The surface this binder covers is mostly helix, and it mixes two characters. Arginines make much of it positive, and a pair of neighbouring glutamates adds a negative patch. Between them lie a tryptophan, several aliphatic residues and small residues such as alanine, serine and glycine. A binder here can use charge, greasy packing and hydrogen bonds to the target's backbone. The target is an aryl-sulfate sulfotransferase from Alphaproteobacteria, possibly a single domain of it, and the binder is a nanobody. The changes in binding below are predicted, not measured, and the structures are computed too. Whether any of these designs truly binds is unknown.

Target sequence: MRKRSLTISGHRTSIALEPAFWDALERMAASRGLTVPQLIARIDEERAEPNLSSSLRVAILGWALSERL

Starting nanobody, the first template: QVQLQESGGGTVQPGGSLKLSCSAAPERGDFPNQMGWFRQAPGQEREFVAGINVDNGDAYYADSVKGRFTISRDNAMNAVYLQMNSVKAEDTAVYYCAAKALDIRGGGYEVKRYWGQGTQVTVSS

Numbering simply counts along each chain as shown. Each round makes two mutations in the template, the best design so far.

Round one. If G29->R/A101->D were made, in CDR1 and CDR3, would you call the result a stronger or weaker binder?

Prediction: Neither; comparable to before. The template stays. G29->R adds a long positive side chain and A101->D a negative one. The modelling gives neither the template nor the variant a trustworthy position on the target, so no contacts can explain the result.

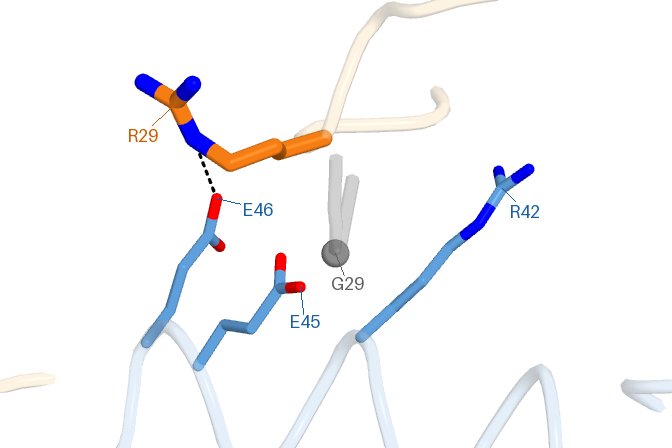
The G29->R mutation in close-up, with the old side chain in gray, the new one in orange and target residues R42, E45 and E46 in blue. Only one of the repeated predictions is pictured each time, with dashes for its possible hydrogen bonds; the text follows the consensus of the predictions, so the two can differ.

Round two. Explain how Q34->L/V54->F, in CDR1 and CDR2, changes binding to the target.

Prediction: It erodes binding, so the template stays. Q34->L trades a polar side chain for a greasy one, and V54->F swaps a small aliphatic group for a large aromatic ring. The binder still has no reliable placement, so the cause stays open, as does each mutation's share.

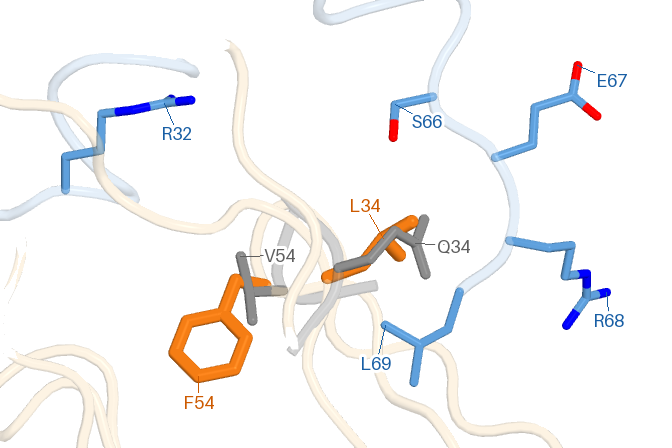
Q34->L and V54->F in close-up, with target residues R32, S66, E67, R68 and L69.

Round three. Is the F31->Y/G36->I variant, with both changes in CDR1, a gain or a loss for binding, in your view?

Prediction: Seemingly a loss, and the template is kept. F31->Y only adds a hydroxyl to the ring, while G36->I puts a branched side chain where there was none. Without a dependable pose before or after, the contacts cannot say which change matters.

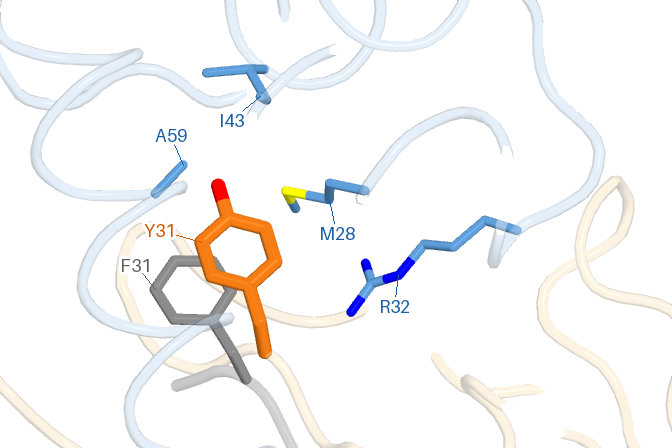
F31->Y in close-up, the old binder laid onto the new pose, with target residues M28, R32, I43 and A59.

Round four. Compared with the template, does the D55->A/R105->S version, changed in CDR2 and CDR3, improve binding to the target?

Prediction: No, binding is on a par, and the template does not change. D55->A removes a negative charge and R105->S a positive one. Neither residue has a settled place against the target in the modelling, so this says little about what either charge could do in a well-placed binder.

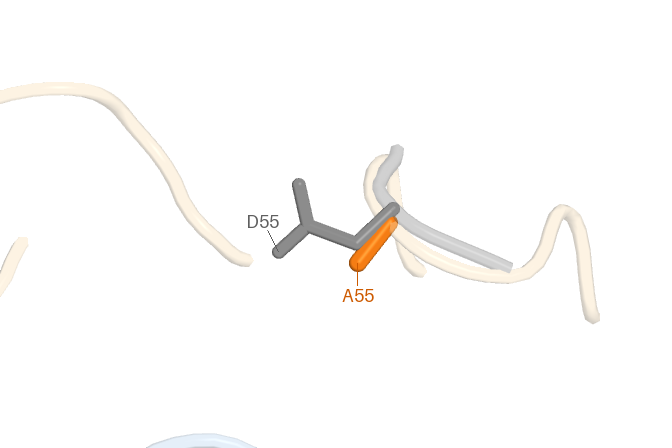
D55->A in close-up, the old binder laid onto the new pose, with no target residue close enough to be drawn.

Round five. If P32->F/Y60->V were made, in CDR1 and CDR2, would the result be a stronger or weaker binder?

Prediction: Weaker; the template survives. P32->F replaces a rigid ring that is part of the backbone with a flexible aromatic side chain, while Y60->V gives up both an aromatic ring and a hydroxyl. With no confident placement, the loss cannot be assigned to either one.

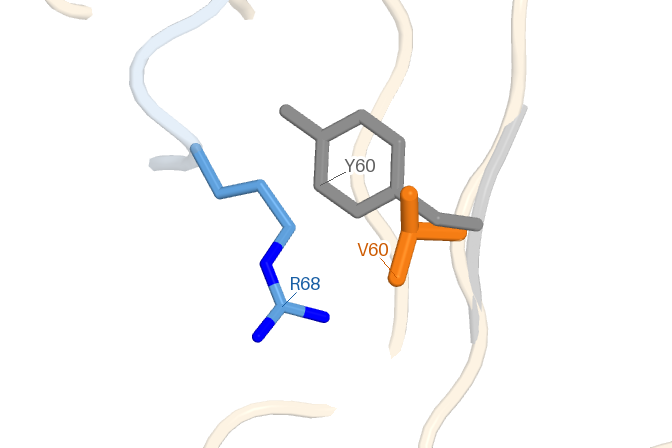
Y60->V in close-up, the old binder laid onto the new pose, with target residue R68.

Round six. How does G29->T/Q34->T, all within CDR1, change binding to the target?

Prediction: It leaves binding as is, and the template stands. G29->T adds a small polar side chain, and Q34->T shortens a polar one. The binder remains without a reliable position, so there are no contacts to compare.

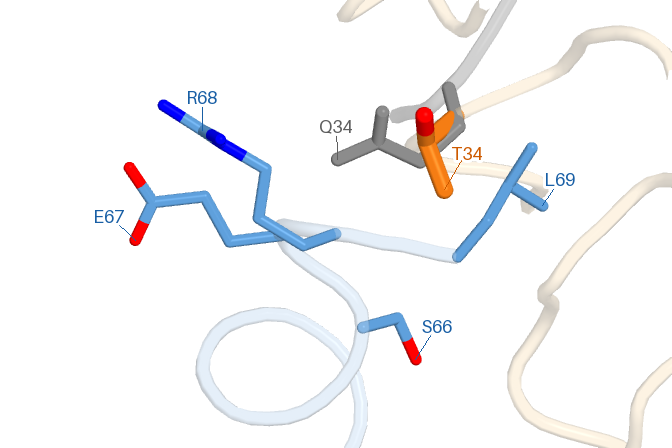
Q34->T in close-up, with target residues S66, E67, R68 and L69.

Round seven. Would you kindly say whether the D30->V/Q34->A variant, again in CDR1, is a gain or a loss for binding?

Prediction: Seemingly a gain, and a large one. This variant becomes the template. The binder now has a confident modelled position. The backbone of V30 hydrogen-bonds to the target's R32, while A34 shares a backbone-to-backbone hydrogen bond with S66 and rests against R68 and L69. A likely reason is that alanine's small size lets the loop sit close at position 34. The two mutations arrive together, though, so neither can claim the gain.

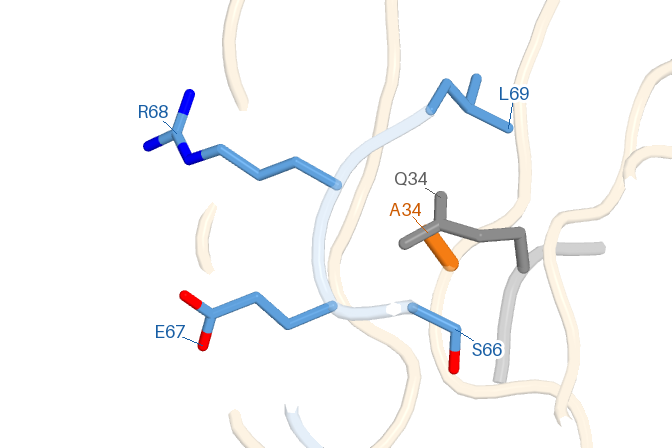
Q34->A in close-up, with target residues S66, E67, R68 and L69.

Round eight. Compared with the new template, does the F31->N/D55->N version, changed in CDR1 and CDR2, improve binding?

Prediction: No, binding has declined, and the template holds. F31 lies against M28, R32, L39 and R42; N31 keeps only R32, adding a hydrogen bond to it. D55 forms a salt bridge with R27 and touches W63; N55 touches W63 and S31 instead. Backbone hydrogen bonds from R28, V30 and P32 also vanish, though Y109 gains contact with S55. One probable factor is that asparagine, being neutral, cannot replace the aspartate's charge beside R27.

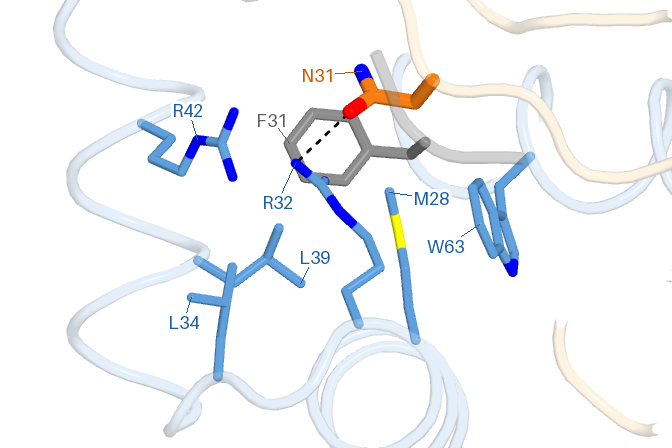
F31->N in close-up, with target residues M28, R32, L34, L39, R42 and W63.

Round nine. If A34->V/G36->I were made, both in CDR1, would you expect a stronger or weaker binder?

Prediction: Far weaker. The template is unchanged. In it, A34 holds its backbone bond to S66 and lies on R68 and L69, while G36 just grazes L69. The variant loses its confident placement altogether. Both new side chains are bulkier, so crowding is a reasonable guess, but the pair cannot be split.

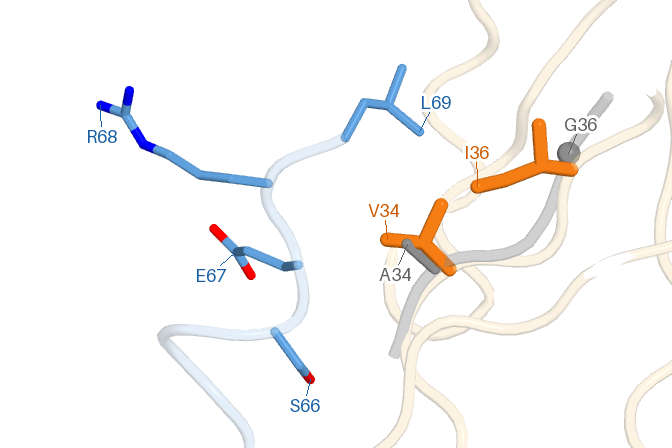
A34->V and G36->I in close-up, with target residues S66, E67, R68 and L69.

Round ten. Explain briefly how E27->R/N33->T, two more CDR1 changes, affects binding to the target.

Prediction: It erodes binding badly, and the template remains. E27 gives R32 a backbone hydrogen bond. The side chain of N33 hydrogen-bonds to the backbone of W63 and nestles against W63, S66 and E67. No trustworthy pose survives the change. Perhaps a positive charge at position 27 is unwelcome so near R32, but the threonine may be equally to blame.

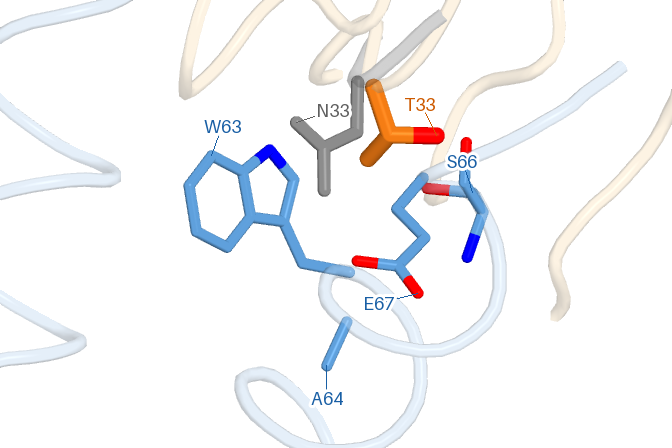
N33->T in close-up, the variant laid onto the earlier design's pose, with target residues W63, A64, S66 and E67.

Round eleven. Is the G36->R/Y60->Q variant, changed in CDR1 and CDR2, a gain or a loss for binding?

Prediction: Seemingly a heavy loss, so the template stays put. Y60 lies over R68, and its side chain hydrogen-bonds to the backbone of L69; G36 only brushes L69. The variant has no dependable placement. Glutamine is polar but has no aromatic ring to cover R68, which may contribute. The arginine at 36 may matter as much.

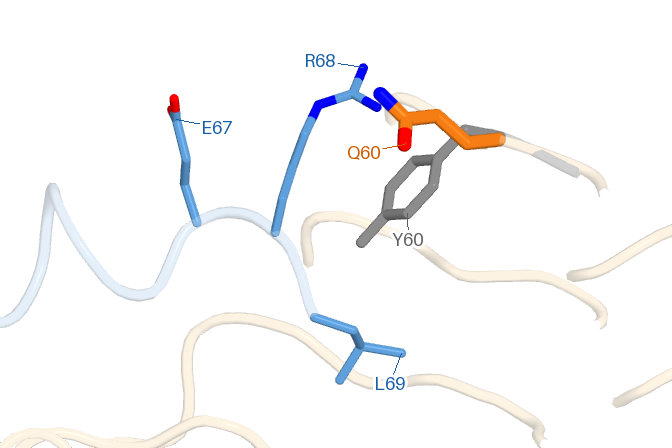
Y60->Q in close-up, the variant laid onto the earlier design's pose, with target residues E67, R68 and L69.

Round twelve. Has the G29->T/P32->I version, with both mutations in CDR1, improved binding over the template?

Prediction: Yes, binding has improved, and by a wide margin. This variant becomes the template. G29 has no lasting contact, whereas T29 rests on E46. Position 32 keeps the same backbone hydrogen bond to W63. Elsewhere P26 meets R32, I104 meets R42 and Y109 meets S55, but F31 leaves R42 and Y109 gives up I43, including a hydrogen bond to its backbone. This mixed exchange does not explain so large a gain, and the two mutations cannot be separated.

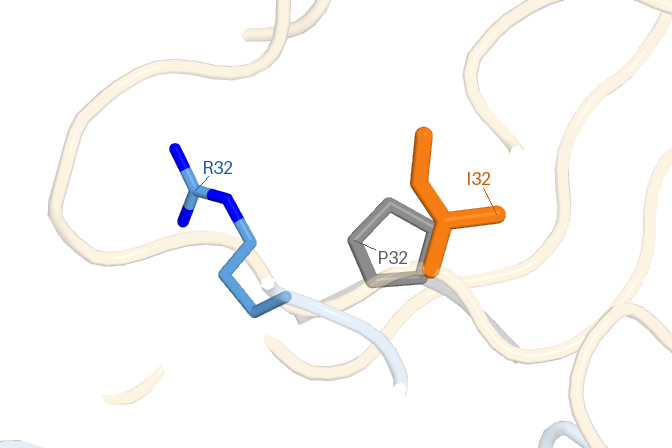
P32->I in close-up, with target residue R32.

Round thirteen. If L102->I/G107->Y were made, both in CDR3, would you call the result stronger or weaker?

Prediction: Weaker, and the template is retained. L102 sits against A59, G62 and W63; I102 loses A59. G107 shares a backbone-to-backbone hydrogen bond with E46, but Y107 leans on A48 instead. G106 loses its backbone bond to E46 and Y109 its contact with S55, while F31 picks up L34. Tyrosine's bulk possibly keeps the loop from its close approach to E46.

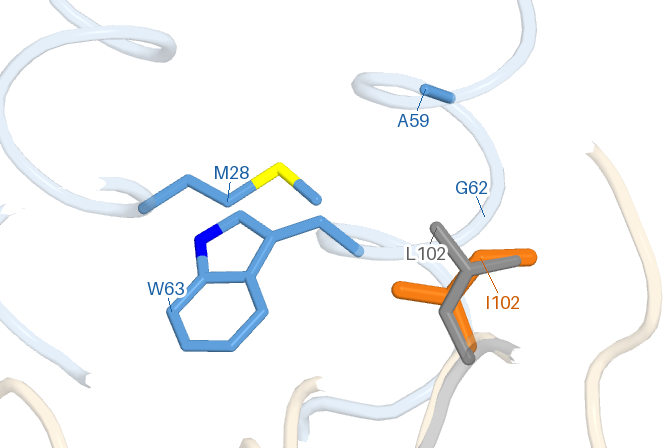
L102->I in close-up, with target residues M28, A59, G62 and W63.

Round fourteen. What does G36->R/N53->Y, in CDR1 and CDR2, do to binding?

Prediction: It erodes binding severely; the template stays. The side chain of N53 hydrogen-bonds to the backbone of E67, and Y53 finds no steady partner. R36 merely skims E67. A34 loses R68 and L69, and F38 loses L69, against small gains by F31 on L34 and V54 on S31. The large arginine may be forcing its neighbours away, though the tyrosine could share the blame.

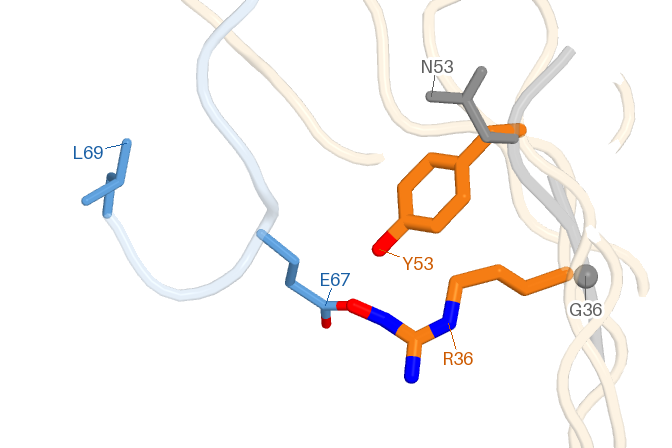
N53->Y and G36->R in close-up, with target residues E67 and L69.

Round fifteen. In your view, is the N33->L/L102->G variant, changed in CDR1 and CDR3, a gain or a loss?

Prediction: Seemingly a loss, and a large one. The template is kept. N33 bonds through its side chain to the backbone of W63 and touches W63, S66 and E67; L102 covers A59, G62 and W63. The variant has no reliable pose. Presumably neither replacement can do the old job: leucine's side chain cannot hydrogen-bond, and glycine has none to pack.

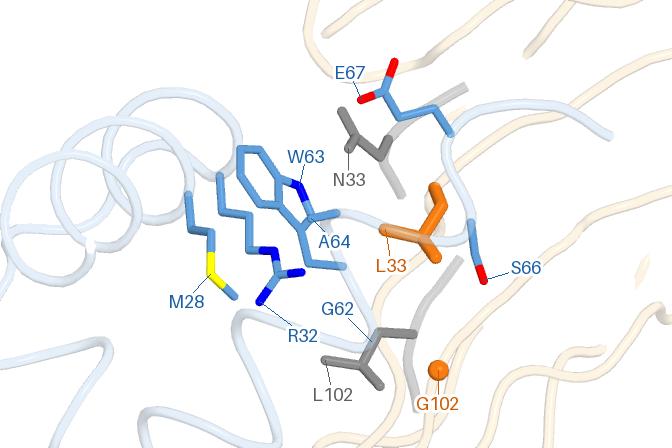
N33->L and L102->G in close-up, with target residues M28, R32, G62, W63, A64, S66 and E67.

Round sixteen. Against the template, does the D55->A/K100->R version, changed in CDR2 and CDR3, bind the target better?

Prediction: No, binding has declined sharply, and the template stands. D55 pairs with R27 in a salt bridge and touches W63; A55 keeps only W63. R100 retains the side-chain hydrogen bond to the backbone of R68 and the contact with L69, but loses S66. Y109 also leaves S55. The missing negative charge opposite R27 is a plausible cause, though K100->R is not cleared.

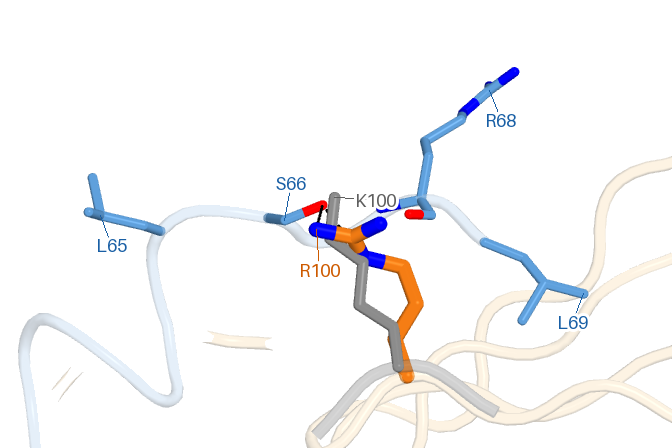
K100->R in close-up, with target residues L65, S66, R68 and L69.

The best design overall is the round-twelve template, which carries G29->T, D30->V, P32->I and Q34->A. It is predicted to bind far better than the starting nanobody.

Final nanobody: QVQLQESGGGTVQPGGSLKLSCSAAPERTVFINAMGWFRQAPGQEREFVAGINVDNGDAYYADSVKGRFTISRDNAMNAVYLQMNSVKAEDTAVYYCAAKALDIRGGGYEVKRYWGQGTQVTVSS

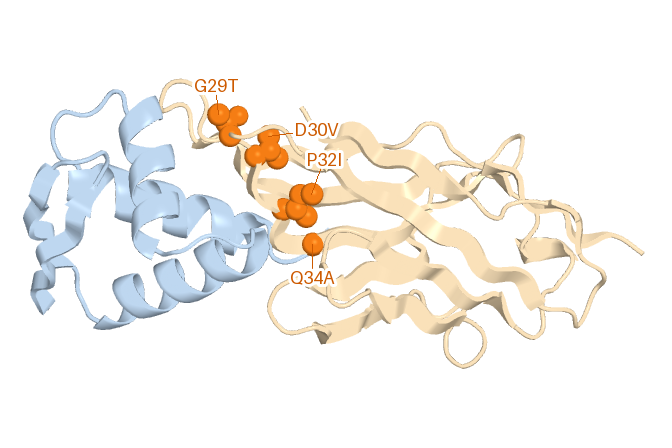
The whole final complex, with the target in pale blue, the binder in pale orange and the side chains that differ from the start as orange spheres.

What does this target want from a binder? The predictions favor a CDR1 that comes in close, with backbone hydrogen bonds from P26, E27, R28 and V30 to R32, and from I32 to W63. Position 34 seems to suit a small alanine: leucine and valine do worse, and threonine does no better than the original glutamine, always alongside another change. Position 33 appears to want asparagine, whose side chain reaches the backbone of W63. Glycine looks best at 36, since isoleucine and arginine both come with losses, again never alone.

In CDR2, an acid at 55 suits R27 once the binder is well placed, an aromatic residue with a hydroxyl at 60 suits R68 and L69, and asparagine at 53 serves the backbone of E67. In CDR3, leucine at 102 fills the space by A59, G62 and W63, lysine at 100 reaches the backbone of R68, and G106 and G107 meet E46 through their backbones. I104, Y109 and V111 add mostly greasy contact, but no round tests them.

What to avoid, as far as paired mutations can show, is bulk at 34, 36 or 107, loss of the negative charge at 55, and perhaps added positive charge at 27, beside the target's arginines.